A nanobody against a dinitrogenase iron-molybdenum cofactor biosynthesis domain

The target was a dinitrogenase iron-molybdenum cofactor biosynthesis domain-containing protein from Eubacteriales, possibly represented by just one domain.

Target sequence: MKFRIAMASSNGAEVDLHFGHANEFQIYEIDGEAHHFVESRYTRPCCQHQSHSASRFDKVIELLSDCEAIFVSQIGGGAADYLISKGIRVFEAPYRIDEVLQITLEQGLLDTRERP

Starting nanobody: EVQLQASGGGFVQPGGSLRLSCAASGYSPSYPLMGWFRQAPGKEREFVSAISLLQVGKTYYADSVKGRFTISRDNSKNTVYLQMNSLRAEDTATYYCAPVRSRDDLYNLGKIEYWGQGTQVTVSS

The site included a strand running from Arg89 to Glu92, the loop residues Ala93 and Tyr95, and helical surfaces bearing Ala80, Ile84, Val100, Ile103 and Gln107. Residues were numbered sequentially along each chain, without an antibody numbering scheme. All structures and binding effects were computed with a model, and none was measured.

At the outset, the binder's CDR2 loop formed backbone hydrogen bonds to the target strand, from Leu54 to Glu92 and from Val56 to Val90. CDR1 and CDR3 made further contacts. Each design was built from and compared with the best so far, called the parent sequence.

The first design changed proline 29 to alanine in CDR1 and valine 56 to asparagine in CDR2. The predicted effect was strongly negative. Pro29 had rested against the target's Tyr95, Glu99 and Ile103, and Val56 against its Ile84, Val90 and Glu92, but the model could not place the variant reliably. A polar amide may have suited that largely greasy patch poorly, although the replacements were not separated.

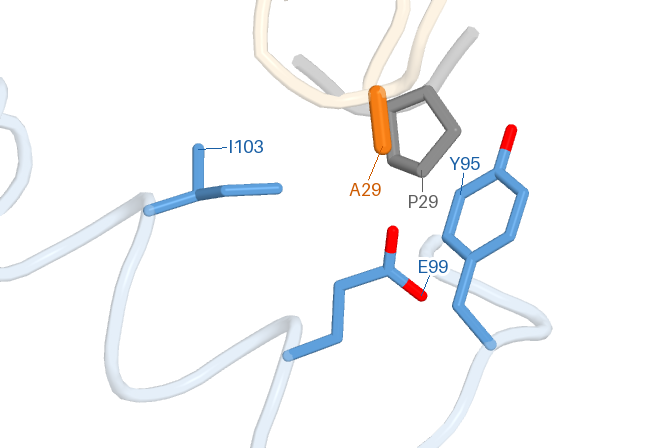
Proline 29 to alanine near the target's Tyr95, Glu99 and Ile103, with the variant laid onto the earlier pose, the old side chain gray, the new one orange and target residues blue. Here and below, any dashes link polar atoms that lie close in one sampled model; the discussion ignores those that don't recur across predictions.

Changing proline 29 to phenylalanine left predicted binding about the same. The aromatic ring met the same target residues, Tyr95, Glu99 and Ile103, so its extra bulk apparently found little more to grip. The parent sequence was kept.

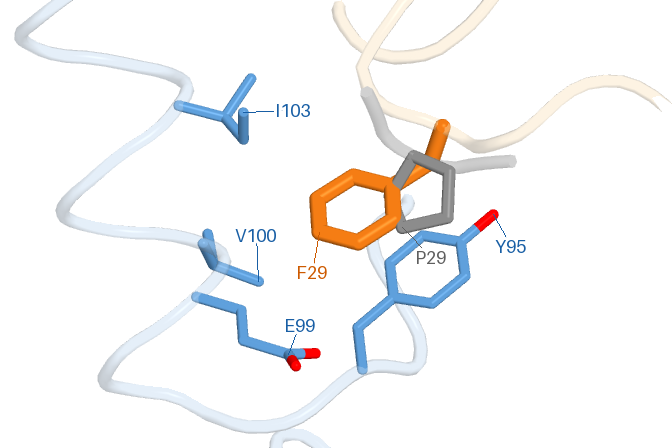
Proline 29 to phenylalanine beside the target's Tyr95, Glu99, Val100 and Ile103.

Valine 56 to leucine made the nanobody less likely to bind, by the model. The backbone hydrogen bond to the target's Val90 survived, but contact with its Ile84 disappeared. Leucine branches one carbon farther from the backbone than valine, a shape that may have fitted less well here.

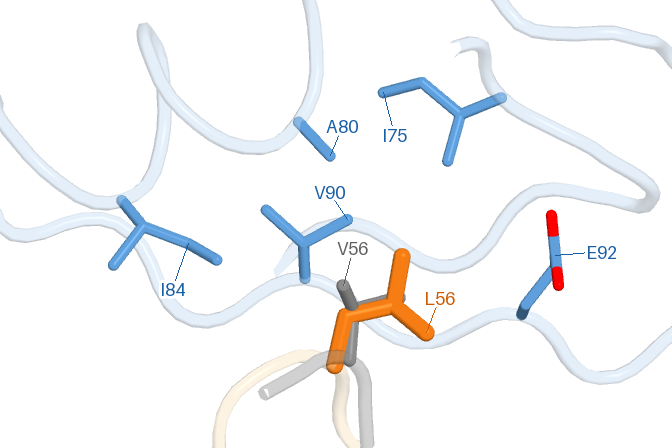
Valine 56 to leucine among the target's Ala80, Ile84, Val90 and Glu92.

In CDR3, arginine 101 to lysine had no appreciable predicted effect. Both positively charged side chains only grazed the target's Gln107, suggesting a peripheral position.

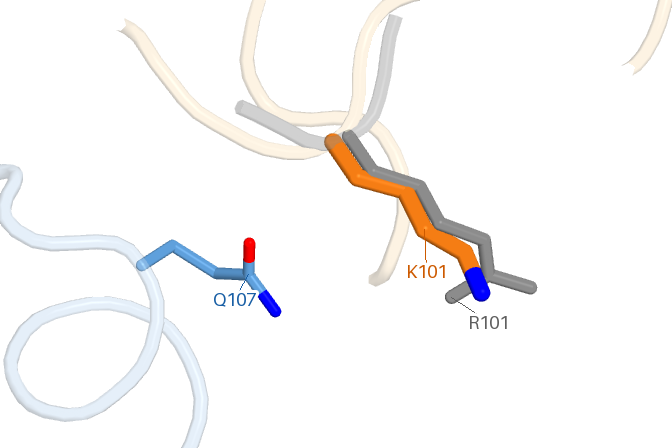
Arginine 101 to lysine near the target's Gln107.

The next design combined proline 29 to tryptophan with leucine 54 to arginine, and the model judged it far less likely to bind. The nanobody adopted a different pose, with Trp29 moving to the target's Ile75, Gly77, Ala80, Val90 and Glu92. Arg54 gained a salt bridge to the target's Glu92 but lacked leucine's contact with Ala93. An attractive charge pair evidently did not make up for the rearrangement.

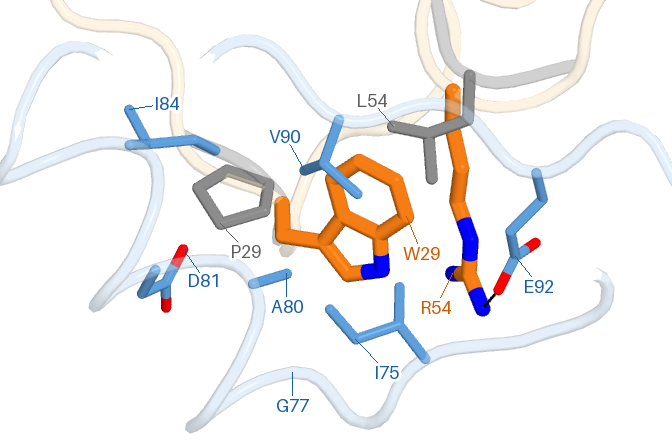
Proline 29 to tryptophan and leucine 54 to arginine, with the old binder laid onto the new pose near the target's Ile75, Ala80, Val90 and Glu92.

Pairing proline 29 to phenylalanine with leucine 54 to lysine had a large negative predicted effect. No dependable pose emerged. Since Phe29 alone had been tolerated, suspicion fell on Lys54, which put a charge where leucine had touched the target's nonpolar Ala93.

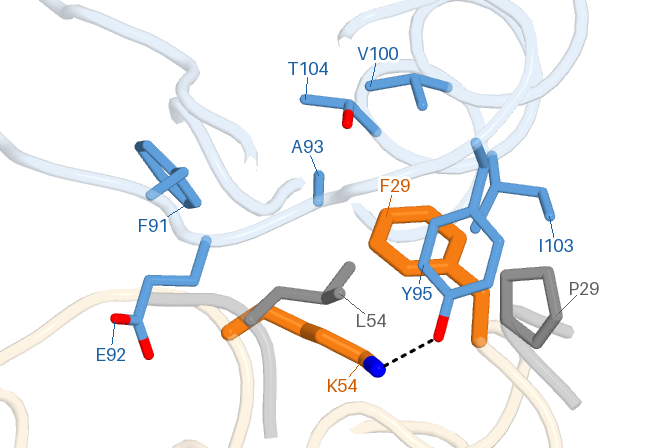
Proline 29 to phenylalanine and leucine 54 to lysine, with the target's Glu92, Ala93, Tyr95 and Ile103.

For glutamine 55 to glutamate together with valine 56 to isoleucine, the predicted effect was positive. Glu55 retained glutamine's contact with the target's Phe91 and added a salt bridge to its Arg89. Ile56 kept the backbone hydrogen bond and the contact with the target's Ile84, while trading packing against Val90 for Ala80. Either replacement could have contributed, and both entered the new parent sequence.

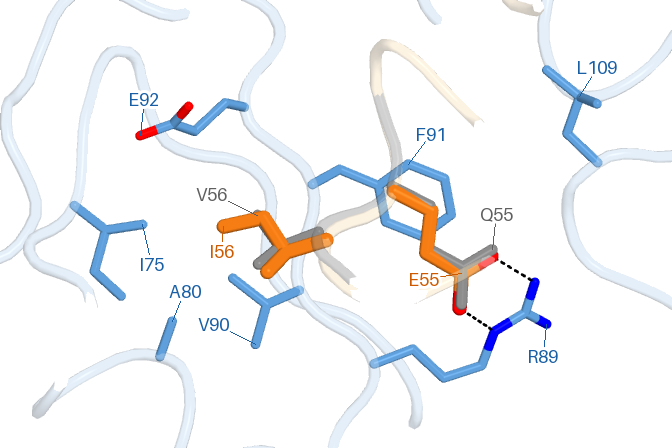
Glutamine 55 to glutamate and valine 56 to isoleucine, with the target's Ala80, Arg89, Val90 and Phe91.

A design carrying isoleucine 56 to valine, arginine 101 to asparagine and aspartate 104 to serine was about as likely to bind, by the model. Val56 resumed its original contacts, and the two CDR3 positions merely skimmed the target. This suggested that Glu55 had supplied much of the preceding gain, though compensating effects were possible. The parent sequence stood.

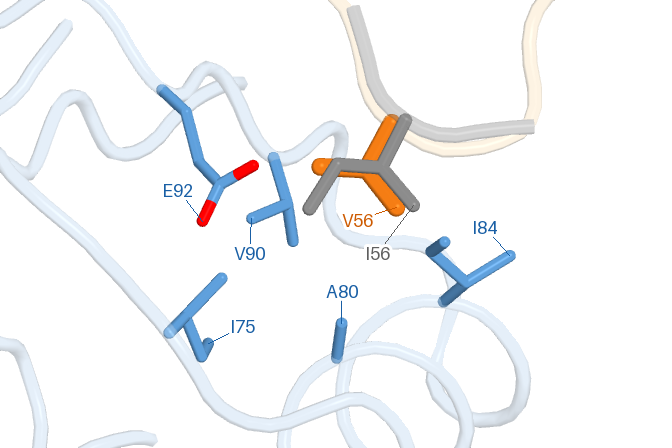
Isoleucine 56 to valine among the target's Ala80, Ile84, Val90 and Glu92.

With leucine 54 to tryptophan, the model found binding more likely. The backbone hydrogen bond to the target's Glu92 remained, and the side chain now reached beyond Ala93 to the target's Tyr95, Val100, Ile103 and Leu109. The broad indole ring appeared to fill a hydrophobic hollow that leucine had only entered. Although the binder's Pro29 lost touch with the target's Ile103, Trp54 was carried forward.

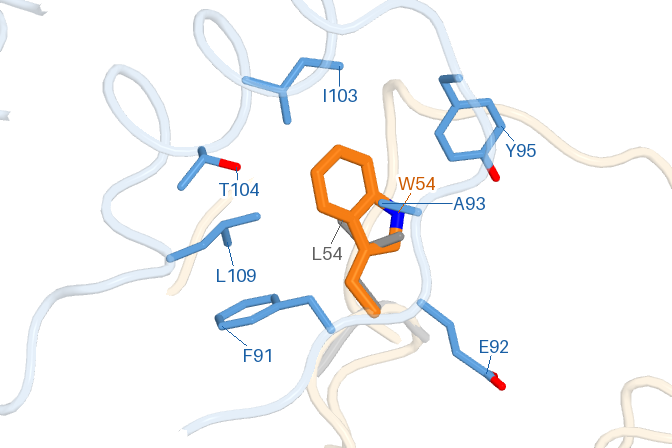
Leucine 54 to tryptophan amid the target's Ala93, Tyr95, Ile103 and Leu109.

Tyrosine 107 to serine, in CDR3, was neutral in the prediction. The tyrosine had leaned on the target's Pro116, which serine hardly reached. That contact seemed to contribute little, and the parent sequence was unchanged.

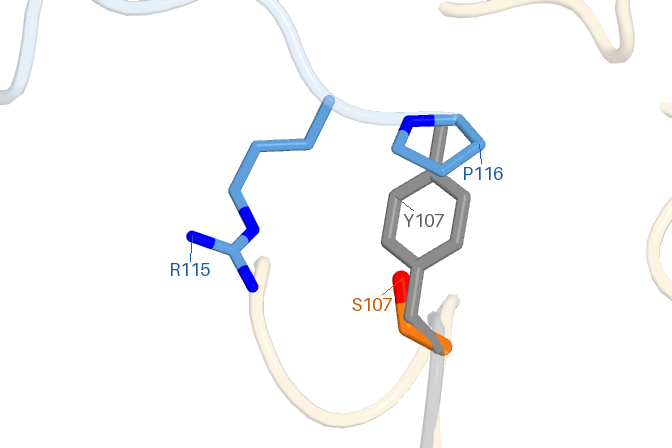
Tyrosine 107 to serine near the target's Arg115 and Pro116.

The combination of glutamate 55 to leucine, isoleucine 56 to valine and arginine 101 to serine was far less likely to bind, by the model. Leu55 still lay against the target's Arg89 and Phe91 but could form no salt bridge. Valine at 56 and other residues at 101 had been tolerated before, so the missing charge was the likeliest cause. However, CDR3 also lost contacts with the target's Gln107 and Glu114.

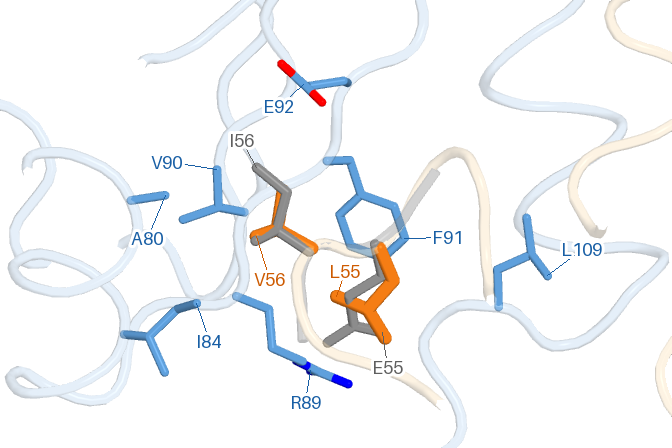
Glutamate 55 to leucine and isoleucine 56 to valine, with the target's Ile84, Arg89, Val90 and Phe91.

Replacing tryptophan 54 with phenylalanine had a negative predicted effect. The smaller ring kept the target's Ala93 and Tyr95 and picked up Thr104, but lost the target's Val100, Ile103 and Leu109. Aromatic character alone was apparently no substitute for tryptophan's reach.

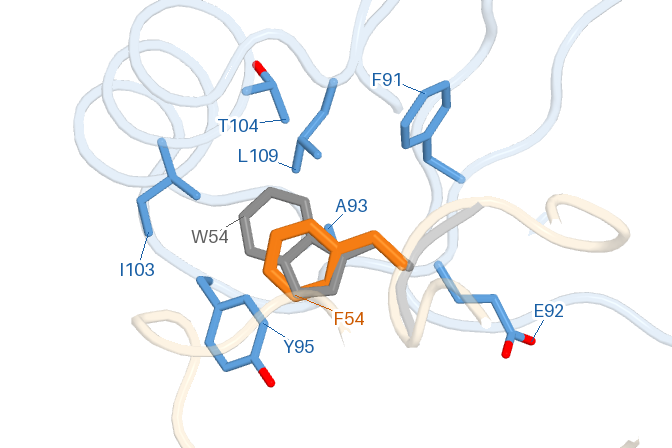
Tryptophan 54 to phenylalanine amid the target's Ala93, Tyr95, Ile103, Thr104 and Leu109.

Another design changed isoleucine 56 to valine, valine 100 to alanine and serine 102 to asparagine, with a positive predicted effect. In CDR3, Asn102 added a hydrogen bond to the target's Gln107, which serine had simply touched. Val56 now met the target's Val90 as well as Ala80, Ile84 and Glu92. The binder's residue 100 had no lasting target contact in either form. The amide pairing was a plausible explanation, but was not isolated, and all three replacements passed into the parent sequence.

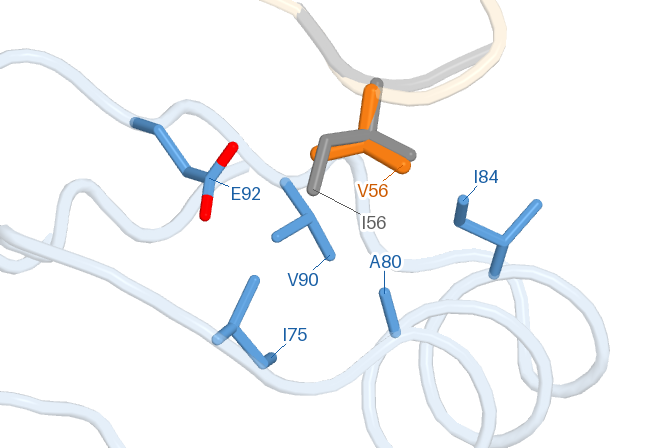
Isoleucine 56 to valine beside the target's Ile75, Ala80, Ile84, Val90 and Glu92.

Asparagine 102 to tyrosine lowered the modelled likelihood of binding. Tyrosine stayed against the target's Gln107 but lost the hydrogen bond, and a new one from the backbone of the binder's Ser30 to Gln107 did not appear to compensate. This supported a role for the short amide, which was retained.

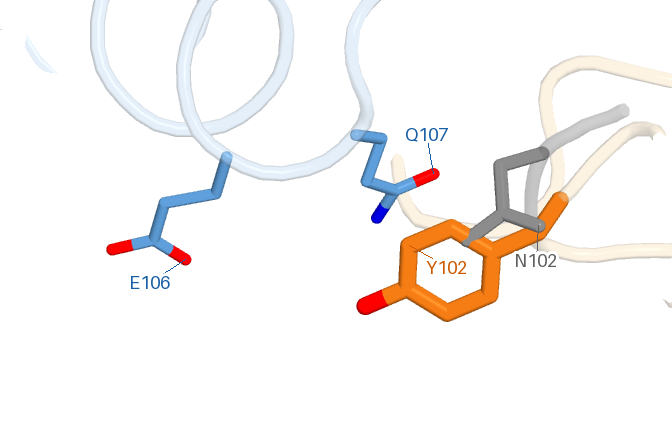
Asparagine 102 to tyrosine near the target's Glu106 and Gln107.

For tryptophan 54 to tyrosine, the predicted effect was strongly negative. The backbone still bonded to the target's Glu92, but the side chain kept only its contact with Tyr95. Besides being smaller, tyrosine carries a hydroxyl that may have been hard to accommodate among nonpolar residues.

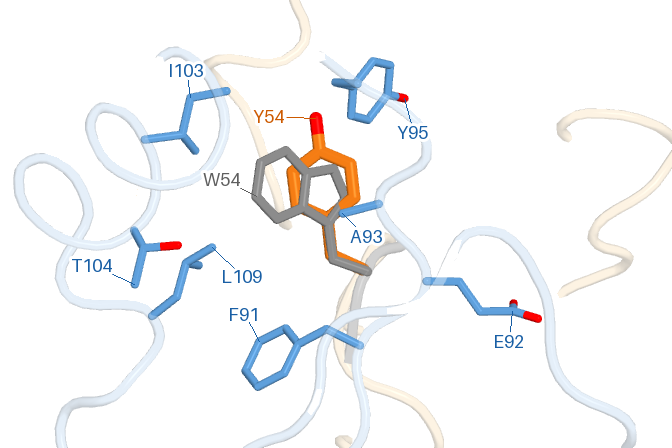
Tryptophan 54 to tyrosine amid the target's Ala93, Tyr95, Ile103 and Leu109.

Changing tryptophan 54 to leucine, the starting residue, made binding much less likely in the model. Side-chain contact shrank to the target's Ala93, and the binder's Asn102 no longer nestled against the target's Gln107. The binder's Pro29 regained the target's Ile103, but the hollow was presumably left underfilled.

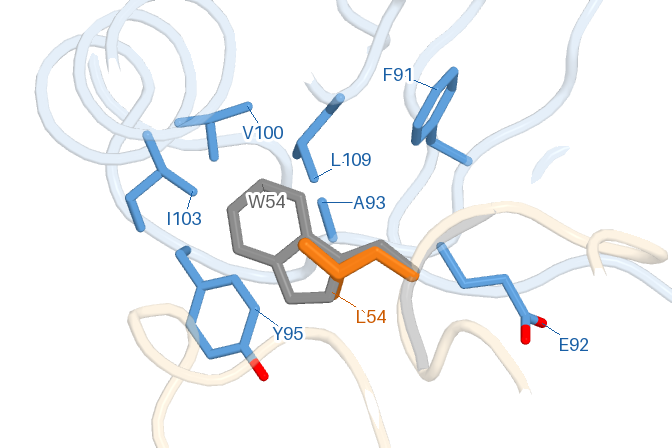
Tryptophan 54 to leucine amid the target's Ala93, Tyr95, Val100, Ile103 and Leu109.

Tryptophan 54 to tyrosine, combined with aspartate 104 to glutamine, had a large negative predicted effect. Tyr54 reached the target's Tyr95 and Leu109 but missed its Ala93, Val100 and Ile103, and the binder's Asn102 lost its hold on the target's Gln107. The binder's residue 104 remained at the fringe. Given its result alone, Tyr54 probably accounted for the decline.

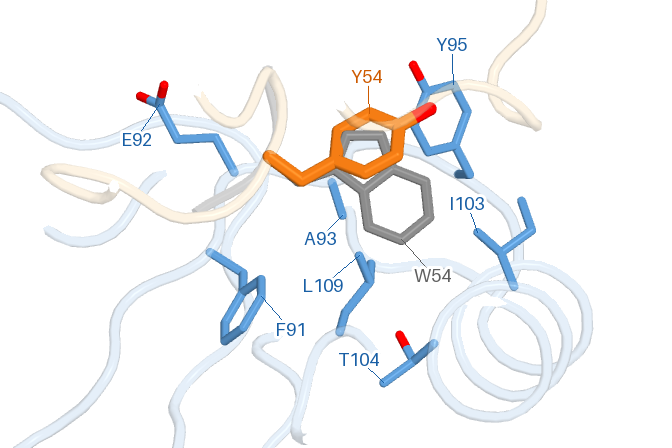
Tryptophan 54 to tyrosine, with the target's Glu92, Tyr95, Ile103 and Leu109.

The best design therefore differed from the start by leucine 54 to tryptophan, glutamine 55 to glutamate, valine 100 to alanine and serine 102 to asparagine. By the model, it was far more likely to bind than the starting nanobody, and its interface was predicted with confidence.

Final sequence: EVQLQASGGGFVQPGGSLRLSCAASGYSPSYPLMGWFRQAPGKEREFVSAISLWEVGKTYYADSVKGRFTISRDNSKNTVYLQMNSLRAEDTATYYCAPARNRDDLYNLGKIEYWGQGTQVTVSS

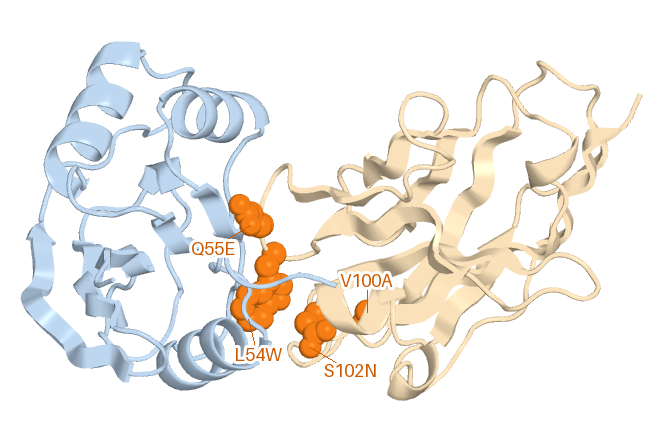
The whole final complex, with the target pale blue, the binder pale orange and side chains differing from the start as orange spheres.

Overall, the predictions favored a CDR2 whose backbone bonded to the target's Val90 and Glu92, with three well-matched side chains. Binder position 54 called for tryptophan, spanning the target's Ala93, Tyr95, Val100, Ile103 and Leu109. Position 55 did best with a negative charge facing the target's Arg89, and position 56 with a beta-branched hydrophobic residue, valine or isoleucine, against its Ile84. In CDR3, the model favored asparagine at 102, hydrogen bonding to the target's Gln107, while binder positions 101, 104 and 107 appeared more tolerant. The predictions argued against smaller residues at 54, leucine at 56 and tyrosine at 102. From combined replacements only, they also cautioned against a positive charge at 54, loss of the charge at 55 and a polar residue at 56.